# Nanobody variants against a Mesorhizobium HicB-like antitoxin

The target is a HicB-like antitoxin domain-containing protein from Mesorhizobium, and the sequence used here may represent just one domain of it. The binder is a nanobody (VHH).

Target sequence: MRRYVGVIHKENNSDFGLSFPDFPGVVTAGRTIAEVHRLAESALAFHVEGLIEEGEPIPEPTSPEHVIADKDALTTIQVRLKAARQLAGRPS

Starting nanobody: EVQLVESGGGVVQPGGSLRLSCAASGFTFSASTLYWYRQAAGIERELIASITTAGKARYVDSVKGRFTISRDNSENTMYLQMNSLRAEDTGLYYCAATVWWRGREYLYWGQGTLVTVSS

Predicted complex (target, then binder):
Amino acid sequence: MRRYVGVIHKENNSDFGLSFPDFPGVVTAGRTIAEVHRLAESALAFHVEGLIEEGEPIPEPTSPEHVIADKDALTTIQVRLKAARQLAGRPS
Amino acid sequence: EVQLVESGGGVVQPGGSLRLSCAASGFTFSASTLYWYRQAAGIERELIASITTAGKARYVDSVKGRFTISRDNSENTMYLQMNSLRAEDTGLYYCAATVWWRGREYLYWGQGTLVTVSS
């Protein structure tokens, strides 16, 4: 099962944000780390399902030690790519 | 100041339609990916639709064929056309946008607009 690094940061005191270094433009936010993690799993699955439907390549996971997090990052987590909805055959 | 303001929610019968709007200000709207989320009572928010800067829409299976996301960059507004509404579509609907700030993307949400589907 693939796992992708999610970089967690906090801004303006109330919400946690998460971005995926391997998927620029895929971000989520939540009020707690647990909520952010769950929303990140959903966002990752949603995005990857879209890539599969379009026939686009899925980036290989960057190992955690090679992730360049900005100075405002609080931590990183590993986000599972949950089994995406099984698509019938090739995208049409 | 980044602002996202949803409108158009209301009470509707099953099978009915609503059109939600999300008015945006304080950022470069045309450079943002936009999303709709919803939250039913007692559960966490779920992502239901996205639209890229190029206008490419994606949907979760539960709303495909019933909901249509769109954007109007000249009005800084995103829309969600909801058709064939069902009781399980009841919830608070949030728009969200990616915003570049200091070399990083952030996700900003609005306050939500309530959709109630009941007979």

Residues are numbered sequentially along each chain, without an antibody numbering scheme. All structures and outcomes here come from computation, and none from experiment.

## The site

The site has two main parts. One is a target helix carrying Phe46, Gly50 and the acidic Glu53 and Glu54. The nanobody's Leu47, Ser50, Arg58 and Val60 gather around Phe46, while its Lys56 and Lys64 form salt bridges with Glu54 and Glu53, respectively. Binder Glu44 also pairs with target Arg38.

The other part is built around the target's strands and meets CDR3. Binder Arg104 and Tyr106 sit by target His9 and the loop residue Glu11, while binder Thr98, Leu107 and framework Trp109 lie along target Val27, Thr28 and Ala29.

Each variant makes one edit to the working design, meaning the best design so far, and is compared with it. The starting nanobody fills that role first.

## p.Tyr106Phe

In CDR3, p.Tyr106Phe is predicted to leave the stability of the complex about the same. The tyrosine rests against target His9 and Glu11 and hydrogen-bonds to the latter. Phenylalanine lacks the hydroxyl and keeps only the packing against Glu11. Elsewhere, binder Arg58 gains a salt bridge to target Glu54, and binder Thr98 loses touch with target Val27. The hydroxyl appears dispensable, but with no net gain, Tyr106 stays.

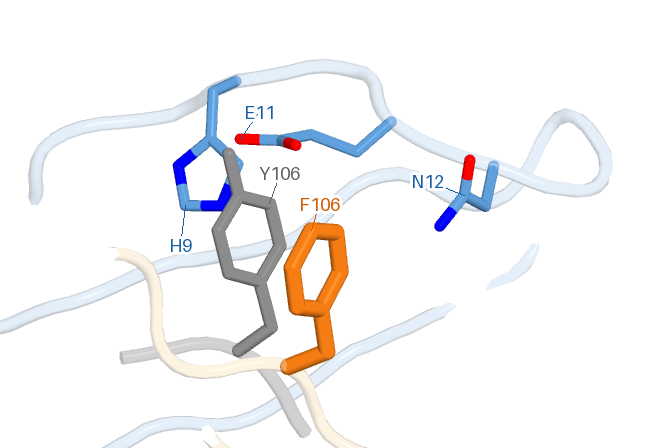
The p.Tyr106Phe edit, with the old side chain in gray, the new one in orange, and target His9, Glu11 and Asn12 in blue. Only one of the repeated predictions is pictured each time, with dashes for its possible hydrogen bonds; a bond that most other predictions lack is treated as absent in the text.

## p.Lys56Ala

The CDR2 edit p.Lys56Ala is predicted to destabilize the complex. Lysine lies against target Glu54 and pairs with its negative charge, whereas the short, neutral alanine makes no lasting contact with the target. Losing that interaction is the likely cost, and the edit is dropped.

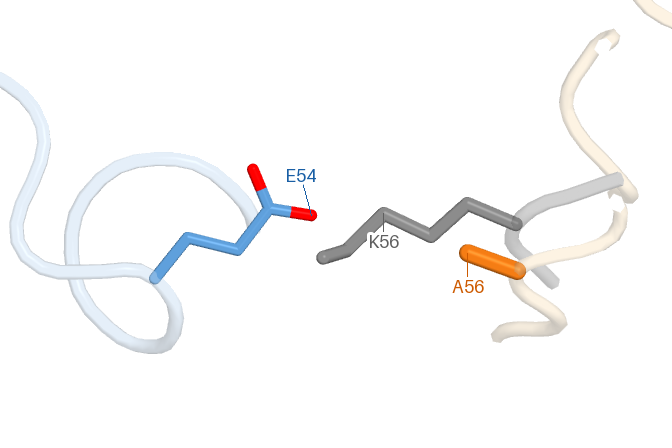
The p.Lys56Ala edit beside target Glu54.

## p.Arg58Ile

Also in CDR2, p.Arg58Ile is predicted to destabilize the complex strongly. Arginine lies across target Phe46 and Gly50, where the absence of a glycine side chain exposes the helix surface. With isoleucine, the nanobody cannot be placed reliably, so there are no new contacts to read. A shorter, branched residue may be unable to follow arginine's path.

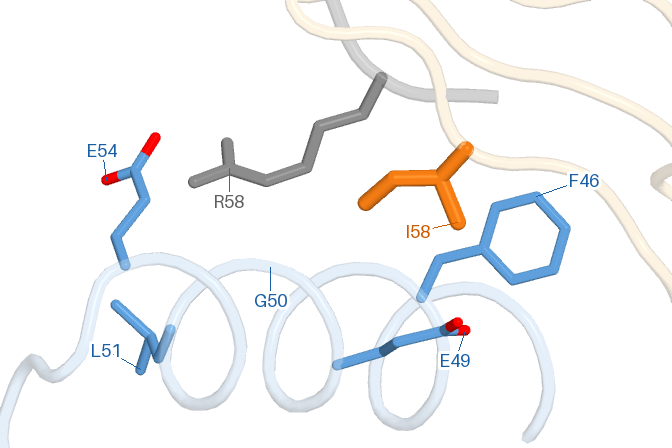
The p.Arg58Ile edit with target Phe46, Glu49, Gly50, Leu51 and Glu54.

## p.Tyr106Pro

A large destabilization is predicted for p.Tyr106Pro. The CDR3 ring that meets target His9 and Glu11 is gone, and no dependable binding arrangement emerges. Since phenylalanine is tolerated here, the trouble probably lies in losing the aromatic ring, in proline's constraint on the backbone, or both.

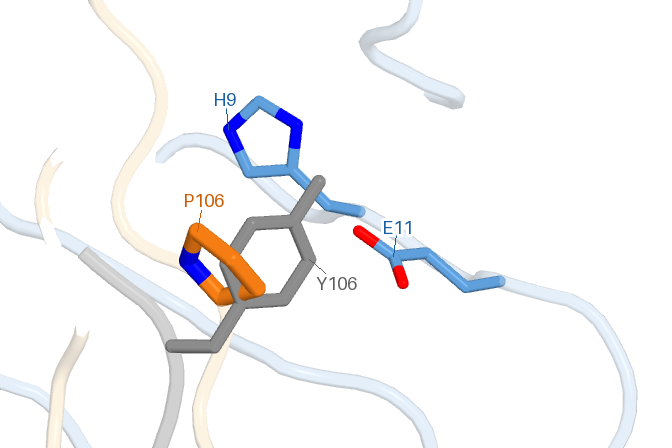
The p.Tyr106Pro edit next to target His9 and Glu11.

## p.Arg58Asn

With p.Arg58Asn, the complex is predicted to be far less stable. The nanobody's position becomes uncertain, where arginine had given it a footing on target Phe46 and Gly50. Asparagine is polar but short and uncharged, which suggests that polarity alone cannot replace arginine on this acidic helix.

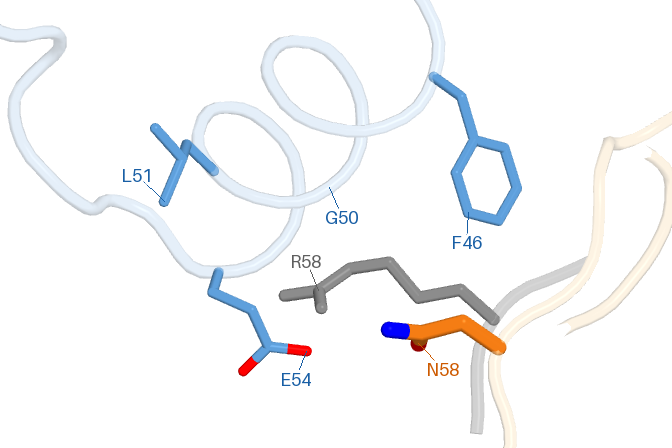
The p.Arg58Asn edit among target Phe46, Gly50, Leu51 and Glu54.

## p.Ser50Phe

The edit p.Ser50Phe, in CDR2, is predicted to destabilize the complex. Serine touches target Phe46, and another aromatic ring might seem a natural partner for it, but the variant yields no trustworthy docked structure. With binder Leu47, Arg58 and Val60 already around Phe46, there may be too little room.

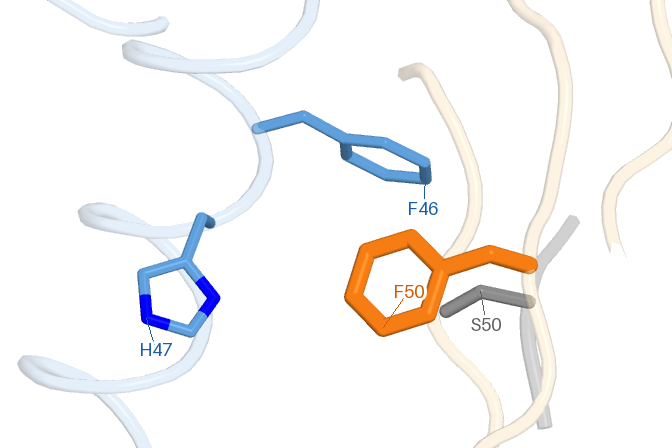
The p.Ser50Phe edit near target Phe46 and His47.

## p.Leu107Pro

In CDR3, p.Leu107Pro is predicted to destabilize the complex severely. Leucine sits against target Val27 and Thr28, while the proline variant has no well-defined placement. Proline shortens the hydrophobic reach, removes a backbone NH and restricts the loop, any of which could spoil the fit along a strand.

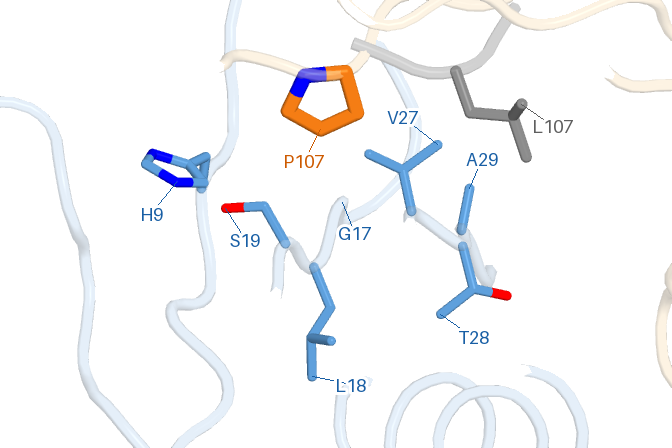
The p.Leu107Pro edit with surrounding target residues, including Val27, Thr28 and Ala29.

## p.Lys56Arg

Predicted stability is essentially unchanged by p.Lys56Arg. Arginine keeps both the packing and the salt bridge that lysine makes with target Glu54, and binder Arg58 now pairs with that glutamate too. Set beside the alanine result, this suggests that either long, positive side chain serves. The working design keeps Lys56.

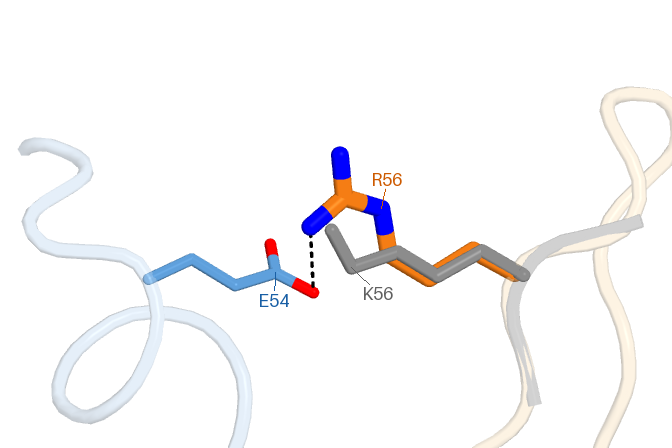
The p.Lys56Arg edit beside target Glu54.

## p.Tyr59Met

The CDR2 edit p.Tyr59Met is predicted neither to stabilize nor to destabilize the complex appreciably. Both side chains only graze target Phe46, so little seems to depend on the choice. Elsewhere, binder Arg58 gains a salt bridge to target Glu53, and binder Tyr106 loses contact with target His9. The edit is not carried forward.

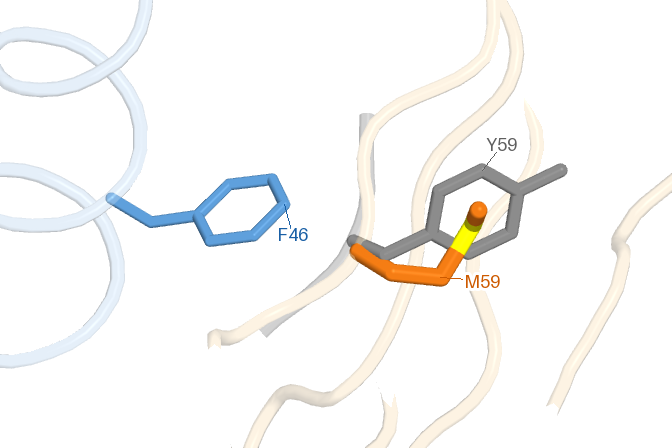
The p.Tyr59Met edit and target Phe46.

## p.Arg58Leu

For p.Arg58Leu, the prediction is a strongly destabilized complex. Leucine could in principle supply a hydrophobic surface where arginine meets target Phe46 and Gly50, yet no reliable binding mode results. Like isoleucine and asparagine, it lacks arginine's length and charge, and either may matter.

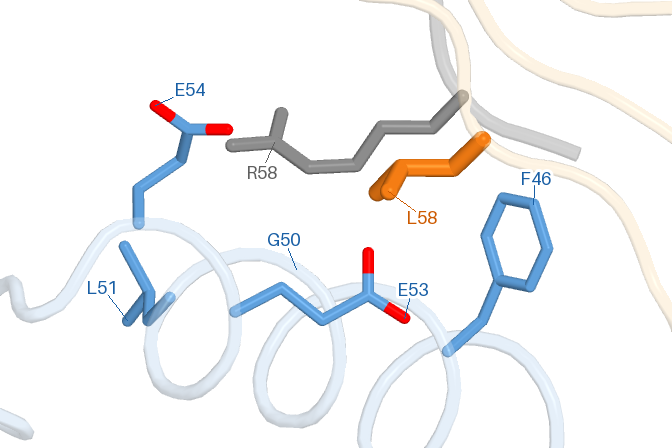
The p.Arg58Leu edit with target Phe46, Gly50, Leu51, Glu53 and Glu54.

## p.Glu105Asp

The CDR3 edit p.Glu105Asp is predicted to stabilize the complex. Glutamate hydrogen-bonds to the backbone of target Gly25, whereas aspartate, with the same charge and one less methylene, rests against target Val27. Binder Tyr106 meanwhile loses contact with target His9. The shorter residue may fit better beside the strand, though these exchanges do not clearly explain the gain. Asp105 enters the working design.

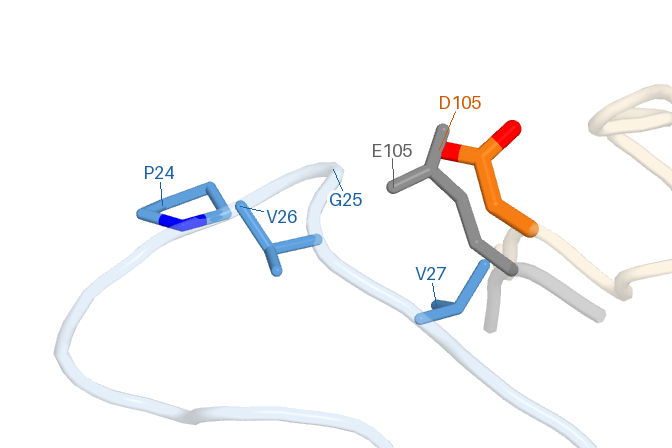
The p.Glu105Asp edit along target Pro24, Gly25, Val26 and Val27.

## p.Leu107Phe

With p.Leu107Phe, the complex is predicted to be strongly stabilized. In the current working design, leucine contacts only target Thr28, while phenylalanine spans Val27, Thr28 and Ala29. Its broad, flat ring probably covers this strand more fully.

Other binder residues gain contacts as well. Trp109 hydrogen-bonds to the backbone of target Ala29, Arg58 does the same with target Phe46, and Arg104 regains a salt bridge to target Glu11 seen in the starting model. The whole nanobody may therefore be better seated. Phe107 joins Asp105 in the working design.

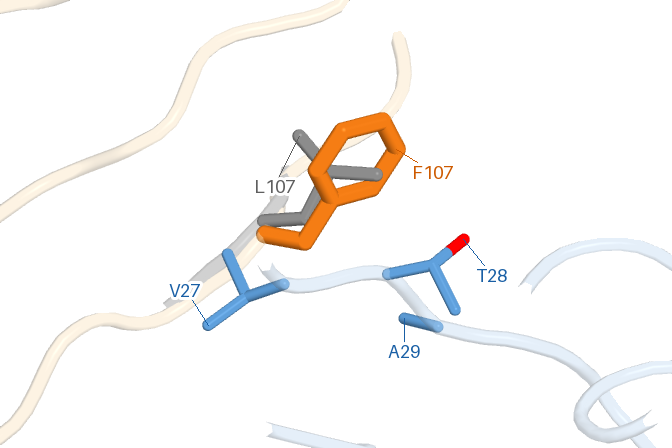
The p.Leu107Phe edit with target Val27, Thr28 and Ala29.

## p.Thr53Ser

No real change in stability is predicted for p.Thr53Ser. Although this position is in CDR2, neither residue makes sustained contact with the target, which probably explains why removing a methyl group matters so little. Thr53 stays.

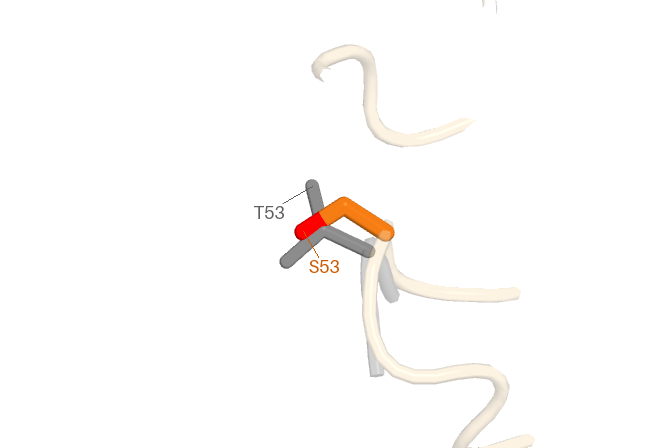
The p.Thr53Ser edit, with no target residue close enough to be drawn.

## p.Phe107Val

The edit p.Phe107Val is predicted to destabilize the complex greatly. Without the ring covering target Val27, Thr28 and Ala29, the nanobody's placement is unresolved. Valine is hydrophobic too, but smaller and branched near the backbone. Phenylalanine outranks leucine here, while valine and proline both fare badly, so reach and surface area appear to count. Phe107 is retained.

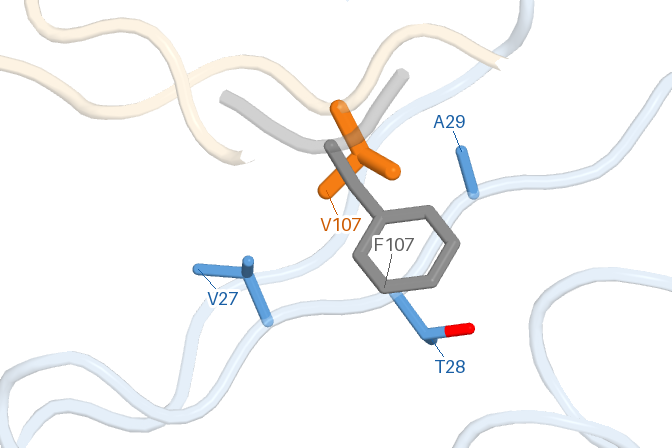
The p.Phe107Val edit with target Val27, Thr28 and Ala29.

## p.Thr98Val

Near the start of CDR3, p.Thr98Val is predicted to stabilize the complex. Both residues touch target Val27 and have nearly the same shape, but valine carries a methyl in place of threonine's hydroxyl. That plausibly suits a nonpolar neighbor better. The gain comes even though binder Arg104 loses its salt bridge to target Glu11, and Val98 is carried forward.

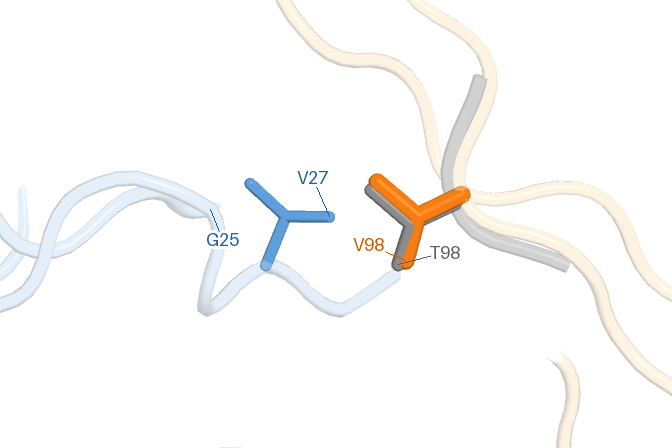
The p.Thr98Val edit near target Gly25 and Val27.

## p.Arg58Trp

In CDR2, p.Arg58Trp is predicted to destabilize the complex sharply. Tryptophan still lies against target Phe46 and Gly50. What it lacks are the polar contacts that arginine makes in the current working design: a hydrogen bond to the Phe46 backbone and a salt bridge to target Glu53. Covering the helix is apparently not enough, and arginine's combination of reach, flexibility and a charged tip would account for all the results at this position.

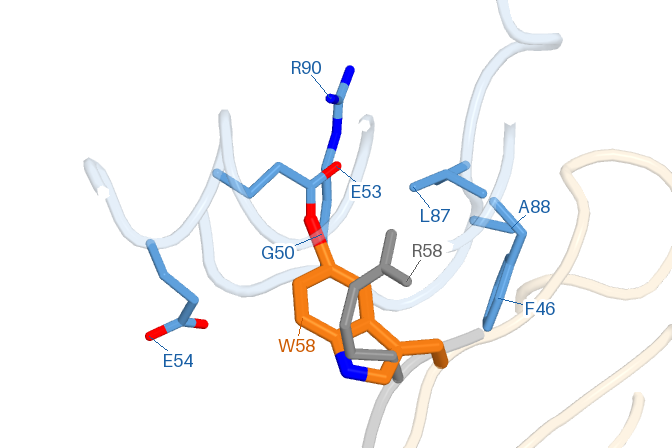
The p.Arg58Trp edit with nearby target residues, including Phe46, Gly50, Glu53 and Glu54.

## The resulting design

The best design of the series carries p.Thr98Val, p.Glu105Asp and p.Leu107Phe, all in CDR3 and all touching target Val27. Its interface is modelled with confidence, and the complex is predicted to be far more stable than the starting one.

Final nanobody: EVQLVESGGGVVQPGGSLRLSCAASGFTFSASTLYWYRQAAGIERELIASITTAGKARYVDSVKGRFTISRDNSENTMYLQMNSLRAEDTGLYYCAAVVWWRGRDYFYWGQGTLVTVSS

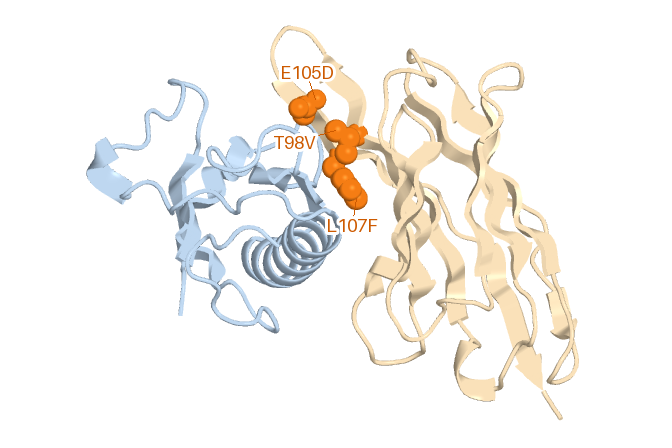
The whole final complex, with the target in pale blue, the binder in pale orange and the side chains that differ from the start as orange spheres.

## What this target wants from a binder

Along the target strand from Val27 to Ala29, the predictions favor close, largely nonpolar coverage. That means a broad phenylalanine ring at binder position 107, valine over threonine at 98, and the shorter acid, aspartate, at 105. At binder position 106, beside target Glu11, either tyrosine or phenylalanine serves.

On the target helix, they favor long, positive side chains. Binder position 58 prefers arginine to every replacement tried, lying over target Phe46 and Gly50 and reaching Glu53. Binder position 56 takes lysine or arginine opposite target Glu54, and position 50 does better with small serine than with phenylalanine.

The predictions argue against replacing binder Arg58, trimming position 56 to alanine, shrinking 107, or putting proline at 106 or 107. The edits tried at binder positions 53 and 59, which have little or no contact with the target, offer no predicted benefit.